Biochemist: What part of the target does this nanobody cover?

Structural biologist: The target is XerD from Clostridium, a tyrosine recombinase, an enzyme that cuts and rejoins DNA. The binder sits on a mostly helical face, edged by a loop, where greasy and aromatic side chains mix with lysines. All three CDRs and part of the framework take part.

Biochemist: Here are the two chains, each numbered sequentially from its first residue rather than by an antibody scheme.
Target, XerD: MQSNKTCPLVEQYLDYLLIIKNRSENTILEYRTDLLMFFSYIIKLRNINIVDINFEQVNLEFIKSITLQDMYSFISYCQKSLNASAGTRARKIVSIRQFWKYLKTKAHVIENNIAEELETPKLPKRIPKYLNLEESVRLLLE
Starting nanobody: QVQLVESGGGLVQAGGSLRLSCAASGSISDAVHVGWYRQAPGKQRELVAAIYGGSKANYADSVKGRFTLSRDNAKNTVYLQMNSLKPEDTAVYYCNVVGPQQYWGQGTQVTVSS

Backbone model:
């Protein structure tokens, strides 16, 4: 039932988004899902035999240990192993970038935002159907 | 909420084959680890085969060349084909899926007689 412990830093960020930035609960759920999936990936990558995932280990020191290569490795896994679309991968990139931006610019707990260099995949050219992903992300975060 | 249901276990003679199935009750598109563990009596649960980290399926050394992990994305089902079974393969086999949450199946018994 309680197979996963909470990630305090992620929940503080999500509270900020909900209360201060007035984001929808659906948006909060999507960000939580993306971030926990990302952290699950890194935890498993570092110890593939682990039986019990505990998100309390995602503390500041753990976050500072994450590299840009870790982020691209996760996105590559989503594409190659899970068959995630370009749009889905772009949304996960947004979730990661915005969390690191928050940690630097609002929470002031990191000095370097390594996710600034994390590039968004190029979306298919179906102009009548959707906005540019970065434009969509900017709209969601304002 | 994802439930995992294993099937295909049973009693088999050494040298025989079994195919384990793990059916998920919902989408596993957010999974970052899909695979199988096993636990023999008196031993720790150990990884048998898994897809993780953007790589092809990985296998424990003790099962390489004999076991094959595959998945049917349309059915949200993961399979473990076990060939050339040995008494040492006797264990409870557990399906494991990890994403934003971790899920385990209830386990299916595999018993290999000599």
């Amino acid at each position: 039932m309680q197979s996963n412990k909470t990630c305090p830093l992620v929940e503080q960020y999500l509270d900020y988004l909900l209360i201060i930035k007035n984001r929808s609960e659906n948006t909060i759920l999507e960000y939580r899902t993306d971030l926990l999936m990302f952290f699950s990936y890194i935890i498993k990558l570092r110890n593939i035999n682990i039986v019990d995932i505990n998100f309390e280990q995602v503390n500041l020191e753990f976050i500072k240990s994450i590299t840009l290569q870790d982020m691209y490795s996760f996105i590559s896994y989503c594409q190659k192993s899970l068959n995630a679309s370009a749009g889905t991968r772009a949304r996960k990139i947004v979730s990661i970038r915005q969390f690191w931006k928050y940690l630097k610019t609002k929470a002031h707990v990191i000095e370097n935002n390594i996710a600034e260099e994390l590039e968004t995949p190029k979306l298919p050219k179906r102009i009548p159907k959707y906005l540019n992903l970065e434009e969509s992300v900017r709209l969601l975060l304002e | 909420q994802v439930q995992l249901v294993e099937s295909g276990g049973g009693l088999v003679q050494a040298g025989g084959s079994l195919r384990l199935s793990c059916a998920a009750s919902g989408s596993i598109s957010d999974a970052v680890h899909v695979g199988w563990y096993r636990q023999a009596p008196g031993k720790q649960r150990e990884l048998v085969a898994a897809i993780y980290g953007g790589s092809k399926a990985n296998y424990a050394d003790s099962v390489k060349g004999r076991f094959t992990l595959s998945r049917d994305n349309a059915k949200n089902t993961v399979y473990l084909q076990m060939n050339s079974l040995k008494p040492e393969d006797t264990a409870v086999y557990y399906c494991n899926v990890v994403g934003p949450q971790q899920y385990w199946g209830q386990g299916t018994q595999v018993t290999v007689s000599s």

Structural biologist: Every structure and every verdict on binding here is computed from a model, not measured. In the starting model, CDR1 lies over target Met37, Ser40, Tyr41 and Tyr77, and binder Asp30 forms a salt bridge with target Lys92. In CDR2, Tyr52 rests on target Ile48. In CDR3, the backbone of Gly99 hydrogen-bonds to target Ser40, and Pro100 sits against Thr33 and Met37. Framework Tyr37 and Trp104 reach the target's 48–53 loop.

Biochemist: The first variant is p.Gly53Tyr/p.Gln101Arg, in CDR2 and CDR3. How does it fare?

Structural biologist: It is predicted to destabilize the complex, so the starting design remains the working design. Gly53 only grazes target Tyr41 and Tyr77, and Gln101 has no steady contact. The variant's own placement is uncertain; a bulky Tyr may crowd a spot that suited glycine, but the pair can't be separated.

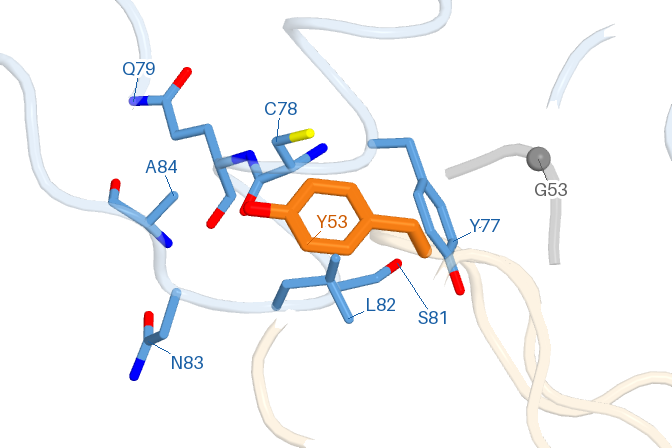
Close-up of p.Gly53Tyr laid onto the earlier design's pose, with the old side chain gray, the new one orange and target residues including Tyr77, Ser81 and Leu82 blue. Each close-up shows one of several predicted models, with close polar atoms joined by dashes; a bond that most other predictions lack is treated as absent in the text.

Biochemist: Next, p.Val32Ile/p.Gly54Ile, in CDR1 and CDR2?

Structural biologist: The prediction shows essentially no change, and the working design stays. Ile32 keeps Val32's contacts with target Met37, Ser40, Tyr41 and Tyr77 and adds Lys44. Ile54 rests on Ser73 and Tyr77, where Gly54 had only brushed Tyr77 and Ser81. The extra greasy surface probably adds little that the site was missing.

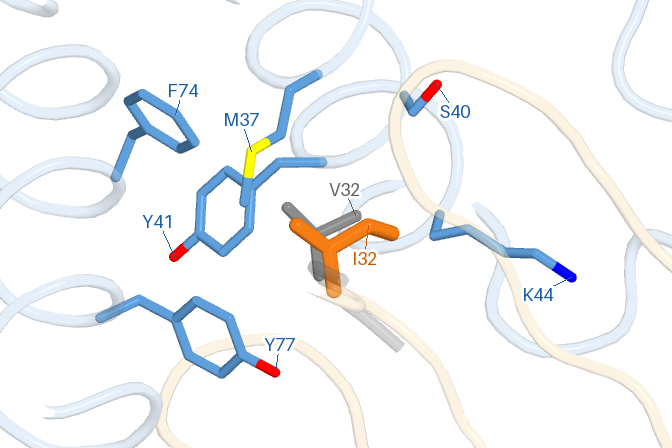
Close-up of p.Val32Ile beside target Met37, Ser40, Tyr41, Lys44 and Tyr77.

Biochemist: And p.Ser29Pro alone, in CDR1?

Structural biologist: This one comes out behind in the prediction and is not kept. Ser29 lightly touches target Met37 and Leu82; the model does not place the proline variant reliably. Since so little contact was at stake, the likelier cause is proline's rigidity disturbing the CDR1 loop.

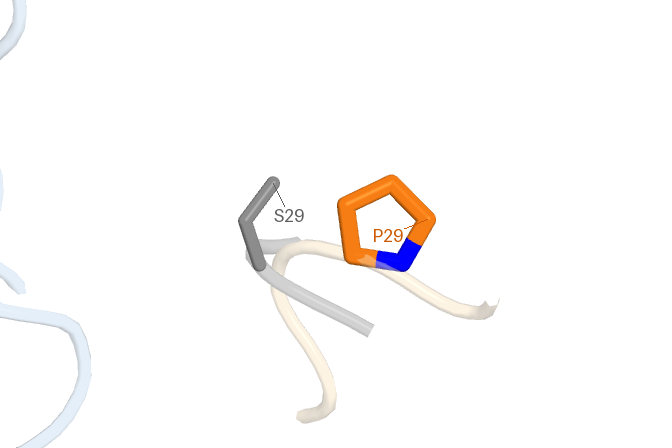
Close-up of p.Ser29Pro, with no target residue near enough to be drawn.

Biochemist: What about p.Ser29Gln/p.Ile51Ala, pairing CDR1 with CDR2?

Structural biologist: It is expected to reduce affinity, and the working design is unchanged. Ile51 makes no steady contact with the target, so any harm from alanine would have to be indirect, perhaps through lost greasy bulk supporting CDR2. With no dependable pose, blame can't be split between the two substitutions.

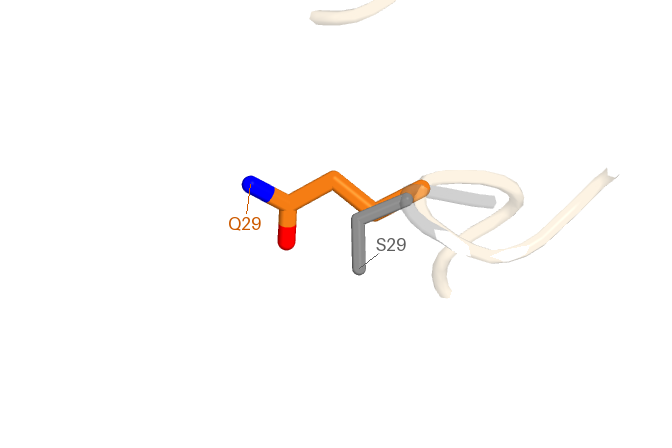
Close-up of p.Ser29Gln, with no target residue near enough to be drawn.

Biochemist: Then p.Ser29Lys/p.Val32Phe, both in CDR1?

Structural biologist: The pair is predicted to destabilize the complex and is dropped. Val32 fits among target Met37, Ser40, Tyr41 and Tyr77, and its backbone hydrogen-bonds to Tyr77. Phe32 may be too large for that space, though Lys29 could equally contribute, and the variant's contacts are unresolved.

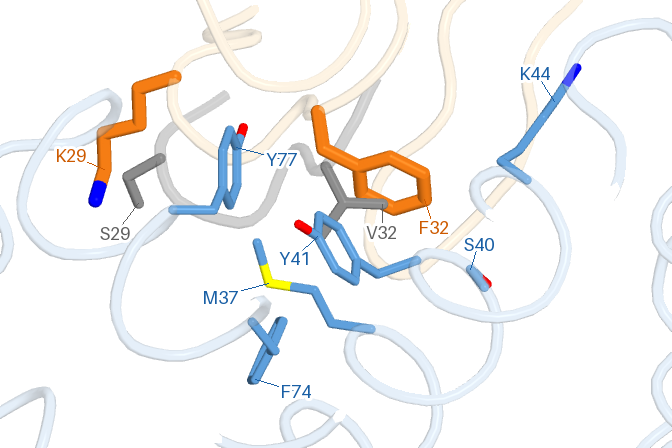
Close-up of p.Ser29Lys/p.Val32Phe near target Met37, Ser40, Tyr41, Lys44 and Tyr77.

Biochemist: Now p.Val32Phe/p.Pro100Trp, in CDR1 and CDR3?

Structural biologist: Again the variant falls behind in the prediction, leaving the working design in place. Two aromatic rings replace smaller side chains, Val32 over Met37 and Tyr41, and Pro100 over Thr33 and Met37. Crowding is a reasonable inference, but the model gives no trustworthy placement to confirm it.

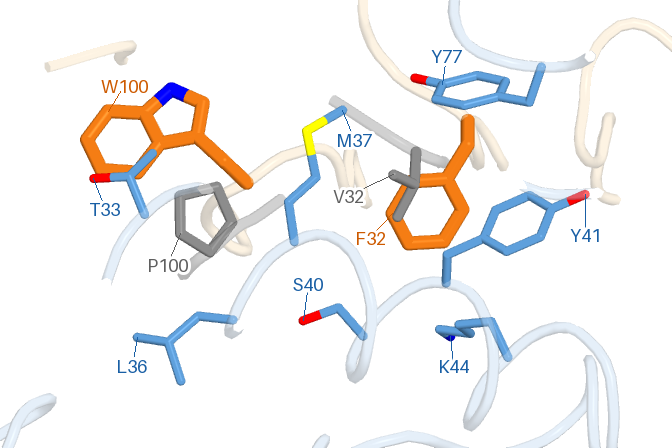
Close-up of p.Val32Phe/p.Pro100Trp near target Thr33, Leu36, Met37, Tyr41 and Tyr77.

Biochemist: How about p.Gly54Ala/p.Pro100Gln, in CDR2 and CDR3?

Structural biologist: It is expected to reduce affinity strongly, so it is not carried forward. Pro100 offers a compact, greasy surface to target Thr33 and Met37; Gln100 is longer and polar, which may suit Met37 poorly. Ala54 is a small change at a lightly used position, yet it can't be cleared, because the two were only tried together.

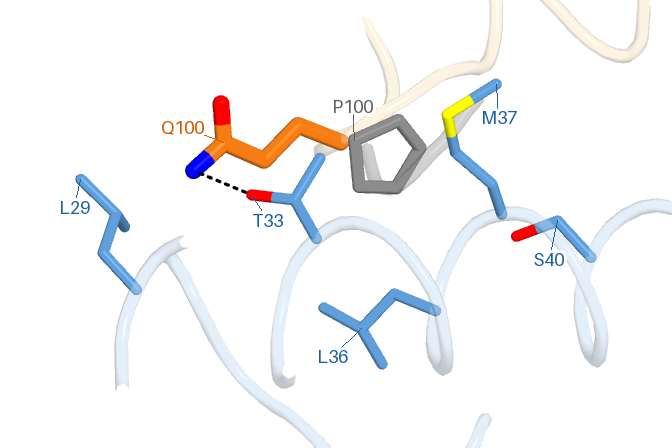
Close-up of p.Pro100Gln near target Thr33, Leu36, Met37 and Ser40.

Biochemist: Next is p.Ile51Tyr/p.Gly99Pro, in CDR2 and CDR3?

Structural biologist: The prediction puts it behind, and the working design holds. Gly99's backbone hydrogen-bonds to target Ser40. Proline lacks a backbone N–H and is stiffer, so it may upset that contact, but Tyr51 changes too and the resulting interface is unclear.

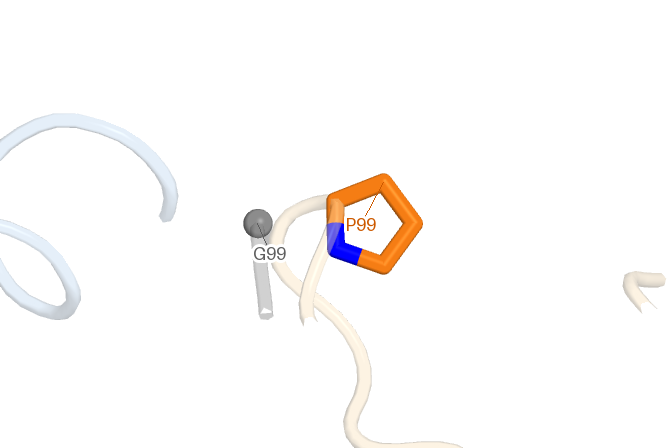
Close-up of p.Gly99Pro, with no target residue near enough to be drawn.

Biochemist: And p.Asp30Glu/p.Tyr52Val, in CDR1 and CDR2?

Structural biologist: It comes out ahead in the prediction and becomes the working design. Glu30 keeps the salt bridge with target Lys92 and the contact with Met37, though it also lies near Asp34, a like charge. Val52 swaps Tyr52's single contact, Ile48, for Lys44, Leu45 and Ile48. A compact greasy side chain may nestle better there, but the gain belongs to the pair.

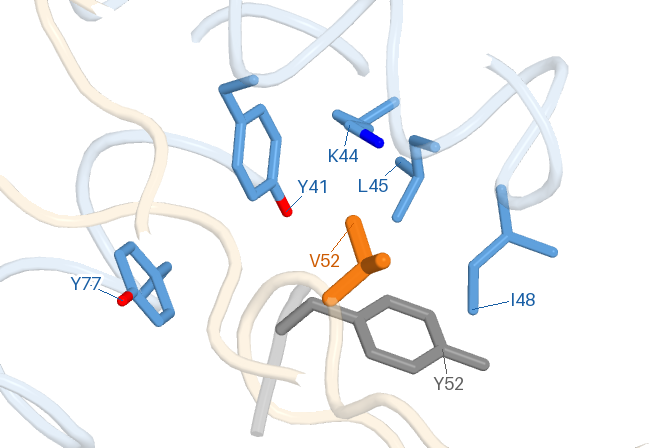
Close-up of p.Tyr52Val beside target Tyr41, Lys44, Leu45, Ile48 and Tyr77.

Biochemist: On that background, what does p.Pro100Ser do by itself in CDR3?

Structural biologist: It is predicted to destabilize the complex, and Pro100 stays. Ser100 still touches target Thr33 but loses Met37. Val98 gains contact with Ile53, and Glu30 moves away from Asp34, yet neither offsets the result. Less greasy contact with Met37 is the plainest explanation.

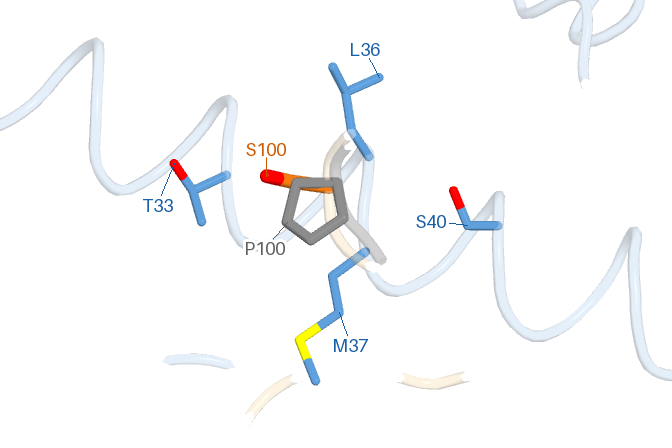
Close-up of p.Pro100Ser near target Thr33, Leu36, Met37 and Ser40.

Biochemist: And p.Gly99Tyr, also alone in CDR3?

Structural biologist: This substitution is expected to reduce affinity by a wide margin, so Gly99 is retained. Its backbone hydrogen bond to target Ser40 calls for a close approach, and a large ring probably gets in the way. The model can't say where Tyr99 settles, but here the loss can be pinned on one residue.

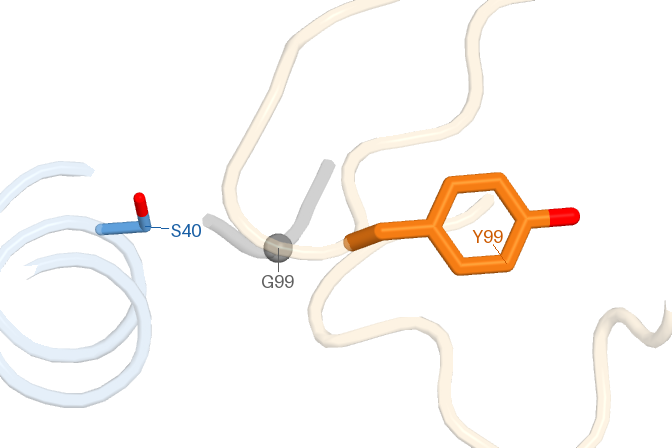
Close-up of p.Gly99Tyr near target Ser40.

Biochemist: What of p.Val98Thr, its CDR3 neighbor?

Structural biologist: It is neutral in the prediction, and the working design keeps Val98. Thr98 rests on target Lys44 and Ile53, somewhat more firmly than Val98 did, while Glu30 loses its salt bridge with Lys92. Similar size may explain why the swap is tolerated, with the gain and the loss perhaps canceling.

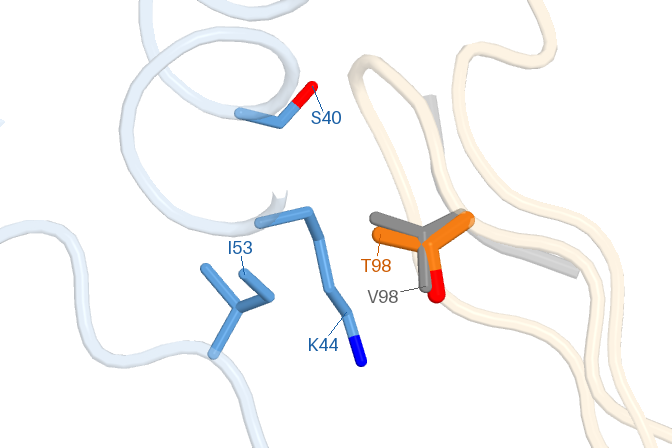
Close-up of p.Val98Thr beside target Ser40, Lys44 and Ile53.

Biochemist: Then p.Val32Pro/p.Gln101Met, in CDR1 and CDR3?

Structural biologist: A large predicted loss of stability follows, and neither substitution is kept. Val32 lies at the heart of the CDR1 contact, against target Met37, Ser40, Tyr41 and Tyr77, whereas Gln101 has no steady partner. Rigid proline is the likelier culprit, though the pairing leaves that unproven and the pose is unreliable.

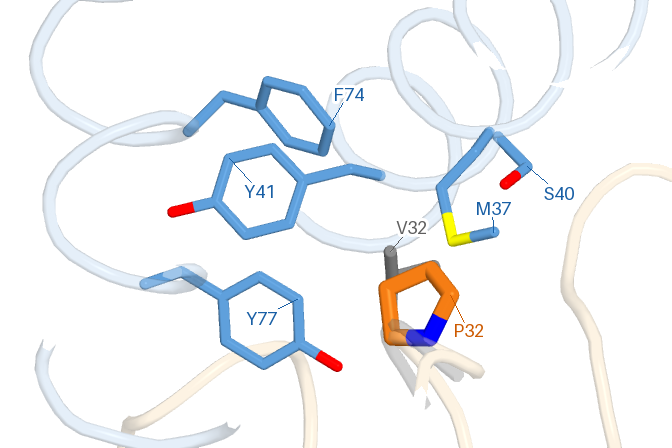
Close-up of p.Val32Pro near target Met37, Ser40, Tyr41, Phe74 and Tyr77.

Biochemist: Next, p.His33Ser alone, in CDR1?

Structural biologist: It is predicted to stabilize the complex by a large margin and becomes the working design. Ser33 still contacts target Lys44, as His33 did. Around it, Tyr37 gains Ile50, Val98 gains Ile53, and Glu30 trades Met37 for Leu82 while moving away from Asp34. The smaller side chain may simply let its neighbors settle closer.

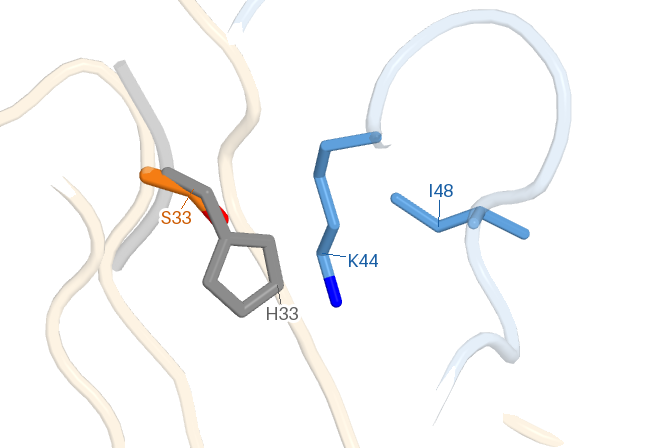
Close-up of p.His33Ser beside target Lys44 and Ile48.

Biochemist: With Ser33 in place, how does p.Ser29Asp/p.Pro100Ser do, in CDR1 and CDR3?

Structural biologist: The pair is expected to enhance affinity, and it is carried forward. Ser100 now touches target Thr33, Leu36 and Met37, where Pro100 reached only Thr33. Asp29 merely grazes Leu82, as Ser29 did, so its contacts explain nothing. Ser100 lost ground when tried alone earlier; the changed background or Asp29 may account for the difference.

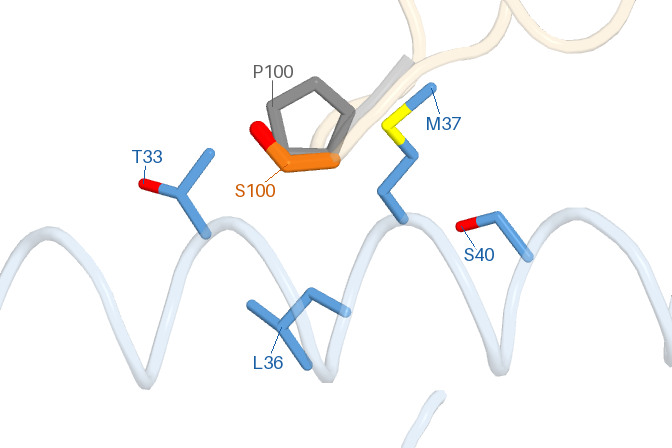
Close-up of p.Pro100Ser near target Thr33, Leu36, Met37 and Ser40.

Biochemist: And p.Gly53Thr/p.Ser100Thr, in CDR2 and CDR3?

Structural biologist: It comes out behind in the prediction, so Gly53 and Ser100 remain. Thr100 keeps all three of Ser100's contacts, and Thr53 gains Tyr77. The losses lie elsewhere: Glu30 leaves Met37, Val52 trades Ile48 for Tyr41, and Gln102 drops its side-chain hydrogen bond to the backbone of Ile53. The added bulk may shift the binder slightly.

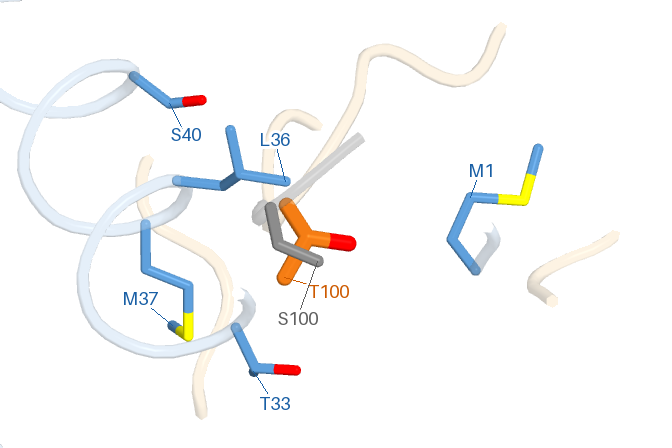
Close-up of p.Ser100Thr near target Thr33, Leu36, Met37 and Ser40.

Biochemist: What about p.Val32Tyr/p.Gly54Val, in CDR1 and CDR2?

Structural biologist: It is predicted to destabilize the complex severely, and the working design stands. That is striking, because Tyr32 keeps Val32's contacts, adds Lys44 and hydrogen-bonds to Ser40 and to the backbones of Ser40 and Tyr41. Val54 also rests on Tyr77 and Lys80. But Ser100 loses Thr33 and Leu36, and Glu30 swaps Met37 for Leu82. The larger side chains perhaps win local contacts at the expense of the overall fit.

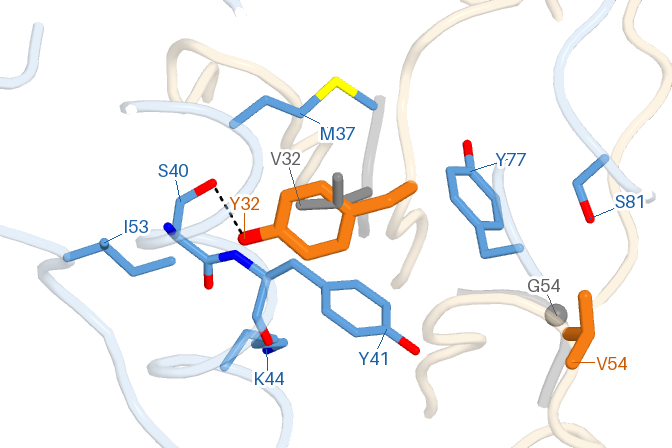
Close-up of p.Val32Tyr/p.Gly54Val near target Met37, Ser40, Tyr41, Lys44 and Tyr77.

Biochemist: And p.Gly53Leu/p.Gly99Leu, in CDR2 and CDR3?

Structural biologist: This variant is expected to reduce affinity greatly and is set aside. Leu53 gains target Tyr41, Lys44, Leu45 and Tyr77, and the backbone of residue 99 keeps its hydrogen bond to Ser40. Yet Val32 loses Met37, Tyr37 loses Ile50, and Leu47 loses Ile48. Replacing two glycines with bulkier residues may push the binder out of register.

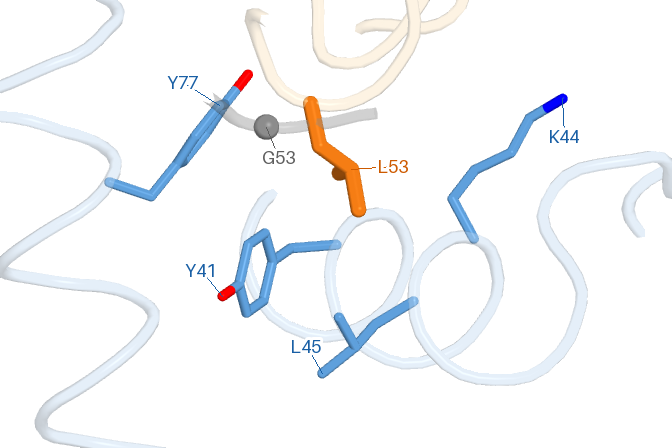
Close-up of p.Gly53Leu beside target Tyr41, Lys44, Leu45 and Tyr77.

Biochemist: Which design is the overall best, then?

Structural biologist: It is the one carrying p.Ser29Asp/p.Asp30Glu/p.His33Ser/p.Tyr52Val/p.Pro100Ser, predicted to bind far better than the start. Whether it truly binds is unknown.
Final nanobody: QVQLVESGGGLVQAGGSLRLSCAASGSIDEAVSVGWYRQAPGKQRELVAAIVGGSKANYADSVKGRFTLSRDNAKNTVYLQMNSLKPEDTAVYYCNVVGSQQYWGQGTQVTVSS

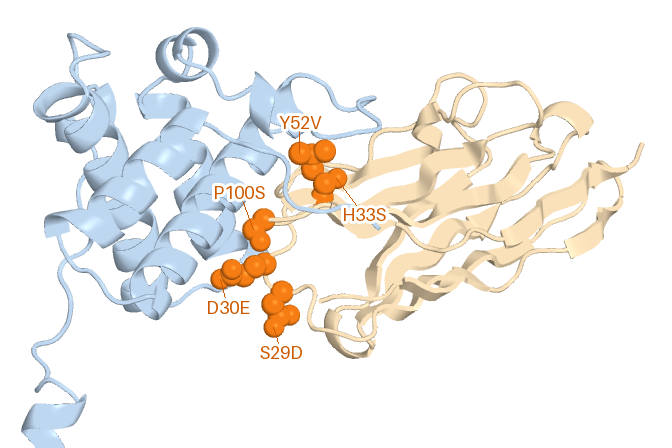
The whole final complex, with the target pale blue, the binder pale orange and the side chains that differ from the start shown as orange spheres.

Biochemist: So what does this target want from a binder?

Structural biologist: The predictions favor a compact, close-fitting surface. In CDR1, position 32 wants a mid-sized greasy side chain against target Met37, Tyr41 and Tyr77: Val serves, and Ile looks tolerated, while Phe, Tyr and Pro appear only in losing pairs. Position 33 favors small Ser over His beside Lys44, the clearest single gain. Position 30 suits an acid facing Lys92, although the neutral Val98Thr variant suggests that salt bridge is not decisive. At position 29, Pro loses alone, and Asp is supported only alongside Ser100.

Biochemist: And in CDR2 and CDR3?

Structural biologist: Val52 suits the patch formed by Lys44, Leu45 and Ile48, though its benefit was never separated from Glu30's. Gly99 is best left alone: Tyr loses badly by itself, and Pro and Leu lose in pairs. Gly53 also looks worth keeping, with the caution that Tyr, Thr and Leu were each tested beside another change. Position 100 depends on its surroundings, with Ser favored only after Ser33 was present and alongside Asp29; Trp, Gln and Thr all sit in losing pairs. Position 98 accepts Val or Thr. From the framework and the end of CDR3, Tyr37, Leu47, Gln102 and Trp104 hold the 48–53 loop and were never varied, so keeping them is the cautious choice. Above all, avoid adding bulk just to collect contacts: Tyr32 and Leu53 both gained them in variants predicted to be far worse.